The binder, a nanobody, covers a patch formed by two loops and the neighboring strands of an SH3b domain-containing protein from unclassified Betaproteobacteria. All structures here are models, and the effects on binding are computed estimates that no experiment has tested.

Target: MRAASLLAGLVTCALAHGAEFRTVQDNAAVLYDAPSRAAKPLAVVSRHYPLELIVNLDAWVKVRDHTGALAWVEKRLLVDRRMVMVTVPSAEVRVRPEESAAPSFVAVSGVALELVEIAPGGWLRVRHFDGAGGYLRAAQVWGG

Starting nanobody: EVQLVESGGGLVQAGGSLRLSCVASGITISNDLMAWYRQPPGNERDWVATIDSSTTMYADSVKGRFTVSRDNAKNTLYLQMNSLEPEDTATYYCWDEDDEIWGQGTLVTVSS

Co-folded model of the target and the binder:
């Protein structure tokens, strides 16, 4: 079967994917305006920072951050771990996926949390790297 | 010894075209991430285009007008520049990301 016509399965296979995410691993990463260490640095992002994968080259990826900004980062600095970032001023992470459940902890805007699972009803089960976990609303984060 | 040598620069009228060449010696560039940069007079060096395998990427200012390509048999990187504007006036540099080597540059002057 010719690759073109069924990758023209374009119609059939292209919808299998949602957004792909990567995470800055244990060190900070420099984001550049081009896929090169000779390019202009735009920002430095911290460990656990979630990024949406847009373009995949051999050693570089084009990514989108939570503000919608596009940049390039070295692929070797990223891992597959799923992280979400709190986008509201304050998110209560609850012991159960219920609005009435007691808070386990509160995460402020910009805090990155590991995405453990997607739960029914618009809830995400998350974990802070210090071990605390619970549930928050998907609408309160980016990368979920 | 590894070397990148650019050529093909010159004076051209606005709306014109030029093709730049970057010949590599001492290495084979066929699998390298290669790029073109340019440095306008008195300004910083700016990214123009990248080729990695068969994937190409362009700065917004040149997209649709410039095309990067390579000829593996000649170990040469090209930049085809069409619809040139005075703002394209710069010294153009070839860059090999894998070996971290710059060429010496070739001057392009676009007159109005």
């Amino acid at each position: 079967m010719r690759a073109a016509s069924l990758l023209a399965g374009l119609v059939t296979c292209a919808l299998a994917h949602g957004a792909e995410f990567r995470t800055v691993q244990d060190n900070a990463a420099v984001l550049y305006d081009a896929p090169s260490r000779a390019a202009k640095p735009l920002a430095v992002v911290s460990r656990h920072y979630p990024l949406e994968l847009i373009v995949n080259l051999d050693a570089w990826v084009k990514v989108r951050d939570h503000t919608g900004a596009l940049a390039w980062v070295e692929k070797r600095l990223l891992v597959d771990r799923r992280m979400v970032m709190v986008t509201v001023p304050s998110a209560e992470v609850r012991v159960r996926p219920e609005e009435s459940a007691a808070p386990s902890f509160v995460a402020v805007s910009g805090v990155a949390l590991e995405l453990v699972e997607i739960a029914p009803g618009g809830w995400l089960r998350v974990r802070h790297f210090d071990g605390a976990g619970g549930y928050l609303r998907a609408a309160q984060v980016w990368g979920g | 010894e590894v070397q990148l040598v650019e050529s093909g620069g010159g004076l051209v009228q606005a709306g014109g075209s030029l093709r730049l060449s970057c010949v590599a010696s001492g290495i084979t560039i066929s699998n390298d991430l290669m790029a073109w940069y340019r440095q306008p007079p008195g300004n910083e060096r700016d990214w123009v285009a990248t080729i990695d395998s068969s994937t190409t990427m362009y700065a917004d200012s040149v997209k649709g007008r410039f095309t990067v390509s390579r000829d593996n048999a000649k170990n040469t990187l090209y930049l085809q520049m069409n619809s040139l504007e005075p703002e394209d006036t710069a010294t153009y540099y070839c860059w090999d990301e894998d070996d971290e080597i710059w060429g010496q540059g070739t001057l392009v002057t676009v007159s109005s």

One target loop runs from Ala34 to Ala39 and includes Ser36 and Arg37. The other carries Leu57, Asp58 and Ala59, followed by Trp60 on a strand. Numbering is sequential along each chain, without an antibody scheme. Every mutation is in the binder, and "the parent" is the best design so far.

## Mutant 1

Is L33A bad news for predicted binding? No, it improves. Leu33, in CDR1, only grazes the target's Pro35 and Trp60, and alanine makes no lasting contact. The binder's framework Tyr37 now packs against the target's Ser36, so removing bulk may let the surfaces settle closer. This mutant becomes the parent.

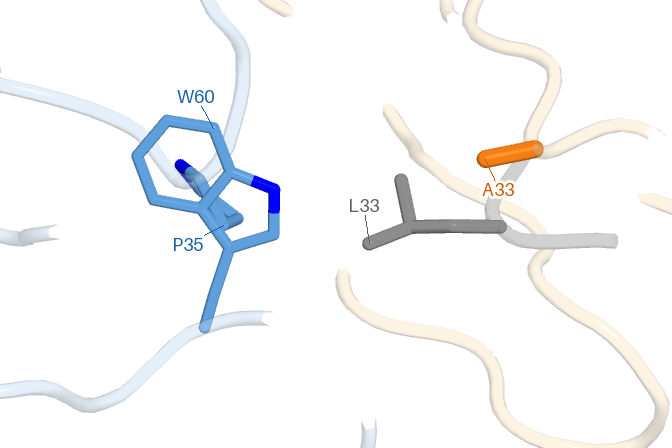
L33A near the target's Pro35 and Trp60, with the old side chain gray, the new one orange and target residues blue. Each close-up shows one of several predicted models, with close polar atoms joined by dashes; the discussion ignores those that don't recur across predictions.

## Mutant 2

If W95Y + E97N were built, would it be expected to beat the parent? No, it would probably fall far short. In the parent's CDR3, both residues hydrogen-bond to the target's Ser36, while Trp95 rests on its Ala38 and Glu97 bonds to its Arg37. The mutant has no reliable docking position, and either mutation could be responsible.

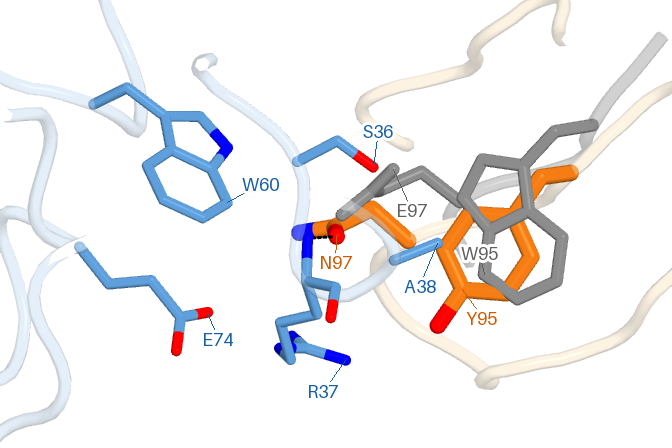
W95Y + E97N beside the target's Ser36, Arg37 and Ala38.

## Mutant 3

Does E97F bring stronger predicted binding? No, it is far weaker, and the binder cannot be placed with confidence. Phenylalanine lacks the oxygens with which Glu97 bonds to the target's Ser36 and Arg37 backbone, and its ring probably suits this polar spot poorly.

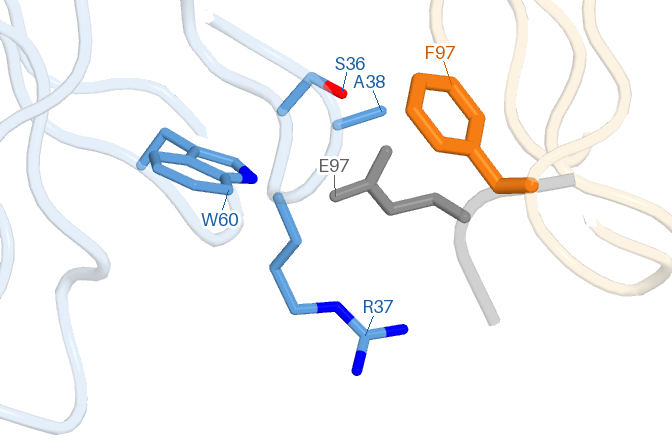
E97F beside the target's Ser36, Arg37 and Trp60.

## Mutant 4

Is modeled binding diminished in T55S + E97L? Yes, greatly, and the docking becomes uncertain. Thr55, in CDR2, merely brushes the target's Leu57 and Asp58. Leucine at 97 is the likelier cause, since it cannot replace glutamate's side-chain hydrogen bonds, but this pair does not isolate it.

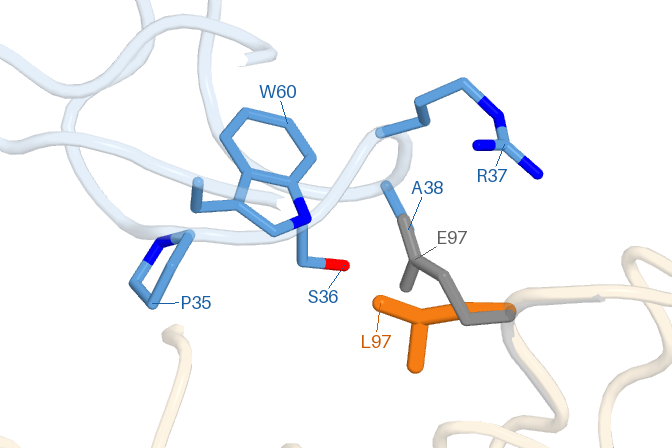
E97L laid onto the parent's pose, near the target's Ser36 and Arg37.

## Mutant 5

If the parent acquires D52H + E100Q, which way does predicted binding move? Sharply downward. Histidine removes the negative charge of CDR2's Asp52 near the target's Asp58, which might seem helpful, while glutamine gives up the salt bridge from CDR3's Glu100 to the target's Arg37. No dependable complex emerges, so their effects cannot be separated.

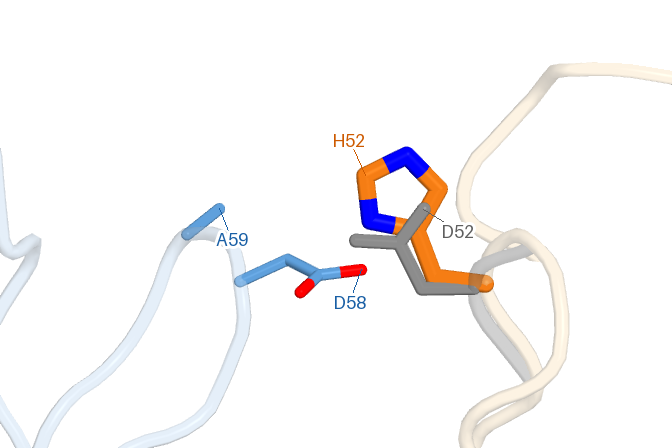
D52H laid onto the parent's pose, near the target's Asp58 and Ala59.

## Mutant 6

Does D32N + T55S spell trouble for predicted binding? No, it stays about level. Position 32, in CDR1, has no steady target contact with either side chain. Ser55 keeps the hydroxyl and still skims the target's Asp58. The parent is retained.

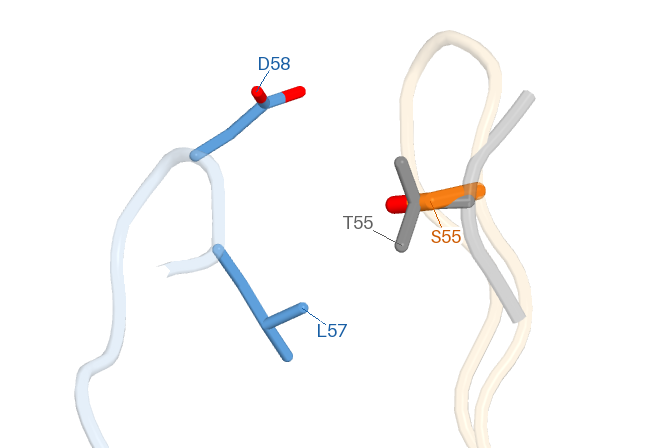
T55S beside the target's Leu57 and Asp58.

## Mutant 7

Would S53R + E97H be expected to outdo the parent? No, it would probably trail far behind. Ser53, in CDR2, hardly reaches the target's Asp58, and arginine offers an opposite charge there, but the binder finds no convincing placement. Losing the carboxylate at 97 is again a plausible cause, though Arg53 may contribute.

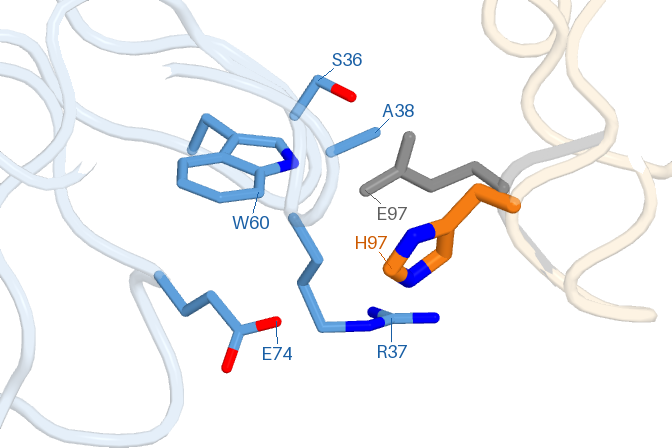
E97H laid onto the parent's pose, near the target's Ser36 and Arg37.

## Mutant 8

Does T55S + E97D strengthen binding in the model? Yes, it does. Asp97 keeps glutamate's bonds to the target's Ser36 and Arg37 and adds one to its Trp60, while Ser55 just brushes its Leu57. The binder's Tyr37 and Thr50 gain hydrogen bonds to the target backbone at Ala38 and Pro35, respectively. The shorter acid may draw the surfaces together, although it is not tested alone. Both mutations are carried forward.

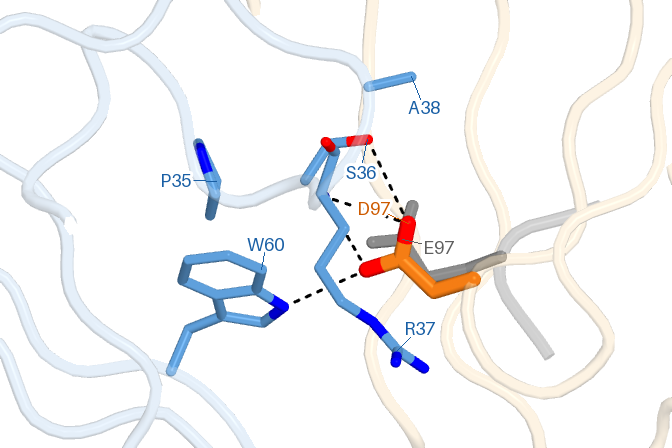
E97D among the target's Ser36, Arg37 and Trp60.

## Mutant 9

Is predicted binding reduced by A33F? Yes, by a large margin. Alanine scarcely meets the target's Trp60, whereas phenylalanine packs against its Pro35, Ala59 and Trp60. Yet the binder's Tyr37 loses its new hydrogen bond, and its Thr50 and Asp52 lose packing. The ring seems to act as a wedge.

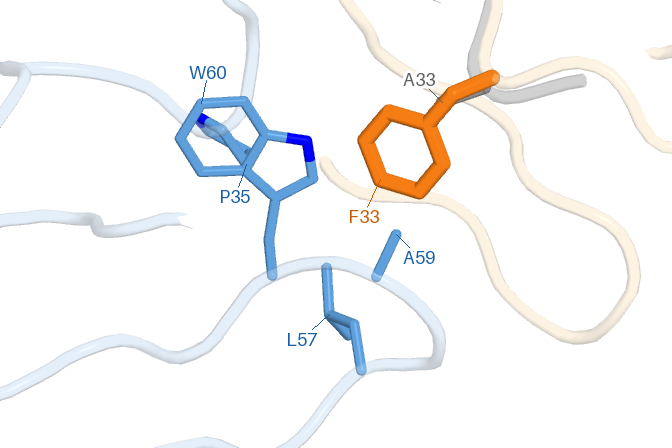
A33F against the target's Pro35, Ala59 and Trp60.

## Mutant 10

Where does A33V + D52E take predicted binding? Upward. Val33 only grazes the target's Ala59 and Trp60. Glu52, like aspartate, hydrogen-bonds to the target backbone from Asp58 to Trp60. The binder's Ser53 and Ser55 gain hydrogen bonds to the target's Asp58, which may outweigh the loss of some packing and a bond from the binder's Tyr37. Neither mutation can be credited alone, and both enter the parent.

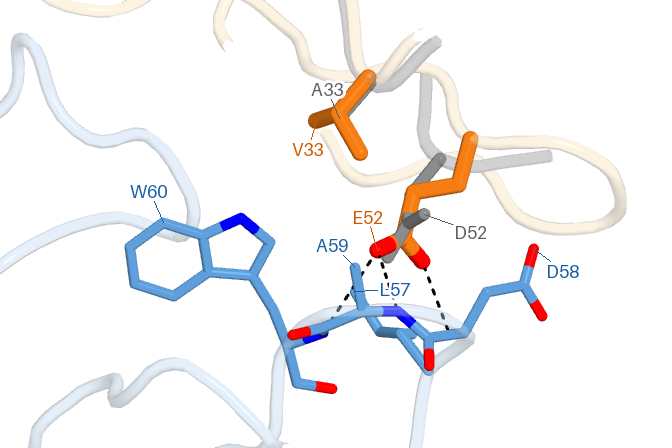
A33V + D52E beside the target's Asp58, Ala59 and Trp60.

## Mutant 11

Is D97W bad news for modeled binding? Yes, very: no trustworthy docking remains. Tryptophan is much larger than aspartate and cannot reproduce its carboxylate bonds to the target's Ser36 and Arg37 backbone. As with phenylalanine, a ring appears unsuited here.

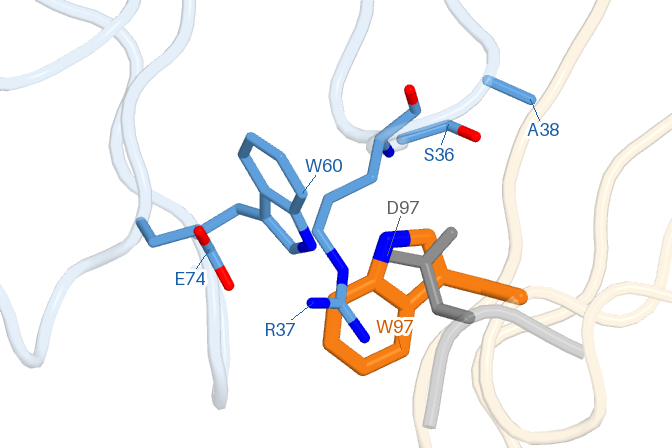
D97W beside the target's Ser36, Arg37 and Trp60.

## Mutant 12

Would E52I + S55I be predicted to beat the parent? No, it would fall far short. Both isoleucines pack on the target's Leu57, and Ile52 also on its Trp60. However, Glu52's bonds to the target backbone vanish, along with those from the binder's Ser53, Ser54 and Ser55 to the target's Asp58. Nonpolar contact apparently cannot replace this network.

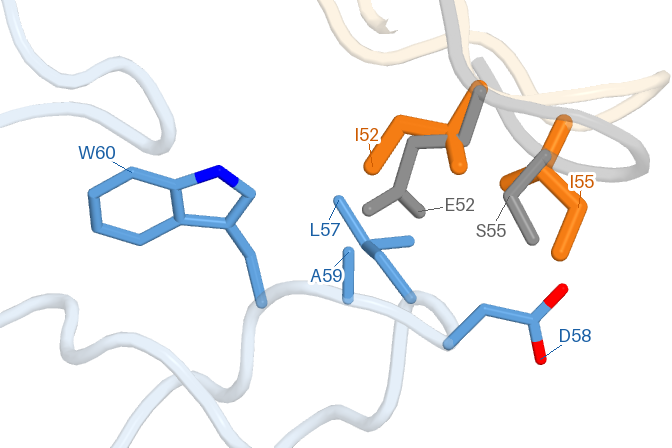
E52I + S55I along the target's Leu57, Asp58, Ala59 and Trp60.

## Mutant 13

Does S53E yield stronger predicted binding? No, it roughly matches the parent, which stays. Position 53 bonds to the target's Asp58 through its own backbone, and glutamate preserves that bond. This probably explains why even an added negative charge is tolerated.

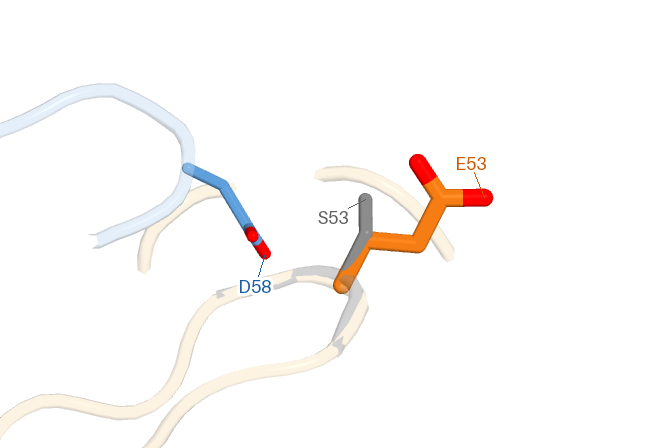
S53E near the target's Asp58.

## Mutant 14

Is computed binding diminished by E52M? Yes, severely. The binder docks differently, with Met52 against the target's Val30 and Pro41, having left the Asp58 loop. This single mutation suggests that the carboxylate's bonds to that loop's backbone help hold the binder in place.

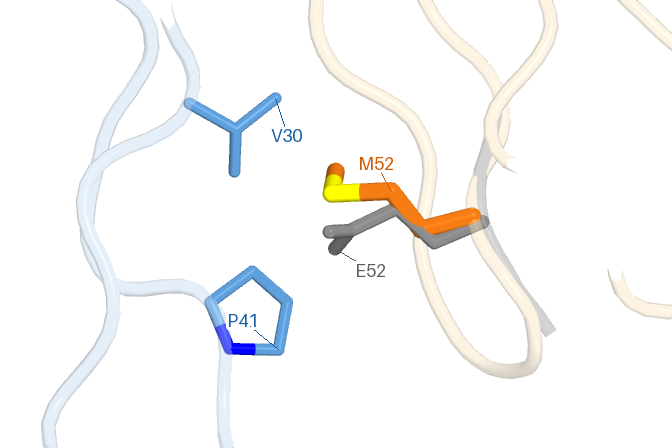
E52M near the target's Val30 and Pro41, with the old binder laid onto the new pose.

## Mutant 15

Which way does E52D + W95F shift predicted binding? Hardly at all. Asp52 keeps the bonds to the target backbone, and Phe95 covers the target's Ala38 as tryptophan does. The binder's Ser53 and Ser54 lose hydrogen bonds to the target's Asp58, perhaps offset by new packing from the binder's Val33, Thr50 and Ser53. The parent is unchanged.

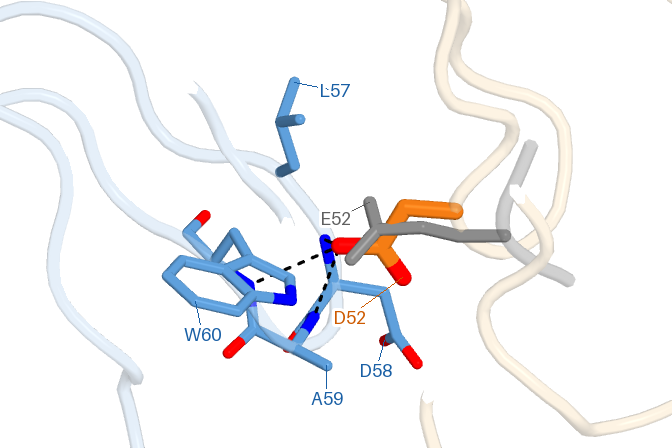
E52D beside the target's Asp58, Ala59 and Trp60.

## Mutant 16

Does V33T + E52L hurt predicted binding? Yes, it suffers. Thr33 remains at the fringe of the interface. Leu52 packs along the target's Asp58, Ala59 and Trp60 but cannot hydrogen-bond to their backbone, a likely cost. Other contacts are both gained and lost, and they do not clearly explain why this drop is milder than with isoleucine or methionine.

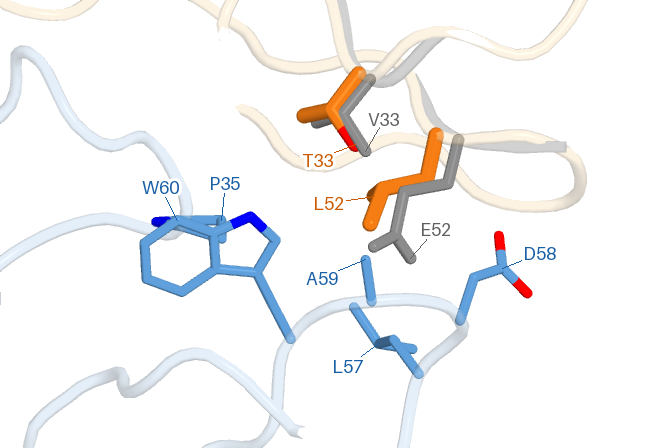
V33T + E52L near the target's Pro35, Asp58, Ala59 and Trp60.

## Mutant 17

Would S55D + E100Q be expected to surpass the parent? Probably not; it would be weaker. Asp55 trades serine's hydrogen bonds to the target's Asp58 for a like charge nearby. Gln100 still touches the target's Arg37 but loses the salt bridge, although the binder's Asp97 now forms one. Either mutation could account for the decline.

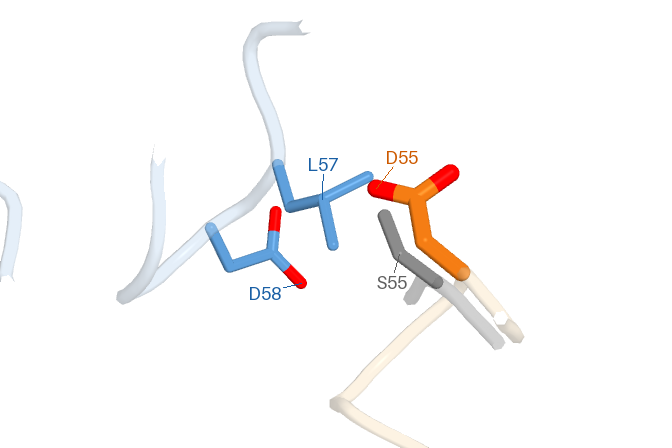
S55D beside the target's Leu57 and Asp58.

## Mutant 18

Does S54Y + S55R produce stronger modeled binding? No, it weakens. Both new CDR2 residues pack against the target's Asp58 and keep their backbone bonds to it. However, the serines' side-chain bonds are gone, and Arg55 forms no salt bridge. Small hydroxyl groups seem to suit this spot better.

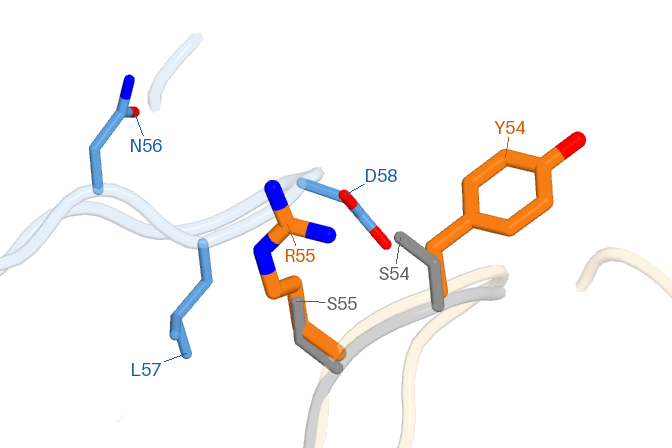
S54Y + S55R near the target's Leu57 and Asp58.

## What the target wants

The best design overall is mutant 10, which carries L33V + D52E + T55S + E97D relative to the start. It is predicted to bind far better than the starting nanobody, with a confidently modeled interface.

Final nanobody: EVQLVESGGGLVQAGGSLRLSCVASGITISNDVMAWYRQPPGNERDWVATIESSSTMYADSVKGRFTVSRDNAKNTLYLQMNSLEPEDTATYYCWDDDDEIWGQGTLVTVSS

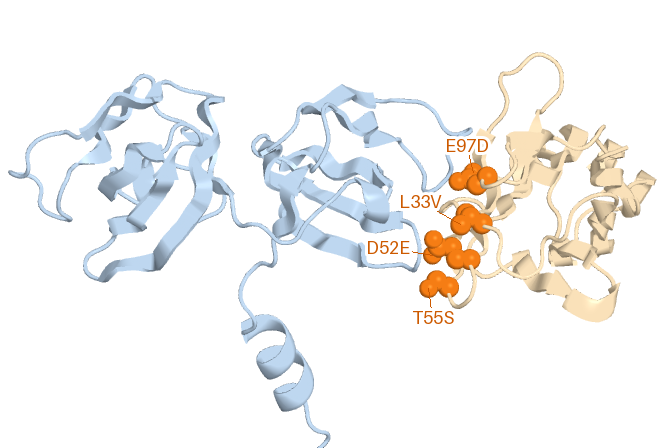
The final complex, with the target pale blue, the binder pale orange and side chains that differ from the start as orange spheres.

The predictions favor an acidic binder residue at each target loop. At 97, aspartate bonds to the target's Ser36 and Arg37 backbone, and every mutant without an acid there fares far worse. At 52, glutamate or aspartate engages the target backbone from Asp58 to Trp60, despite the like charge nearby.

Around these anchors, the models favor serines at binder positions 54 and 55 facing the target's Asp58, and glutamate at 100 facing its Arg37, though these are only changed in pairs. Binder position 53 tolerates glutamate, and 33 does best with alanine or valine. The binder's Tyr37, Trp95 and Trp102 cover the target's Ala38, with phenylalanine apparently acceptable at 95, while the binder's Trp47 and Met57 pack on the target's Pro35.

The predictions argue against a large ring at 33, and against trading the carboxylate at 52 or 97 for a nonpolar or aromatic side chain, even when it offers new packing.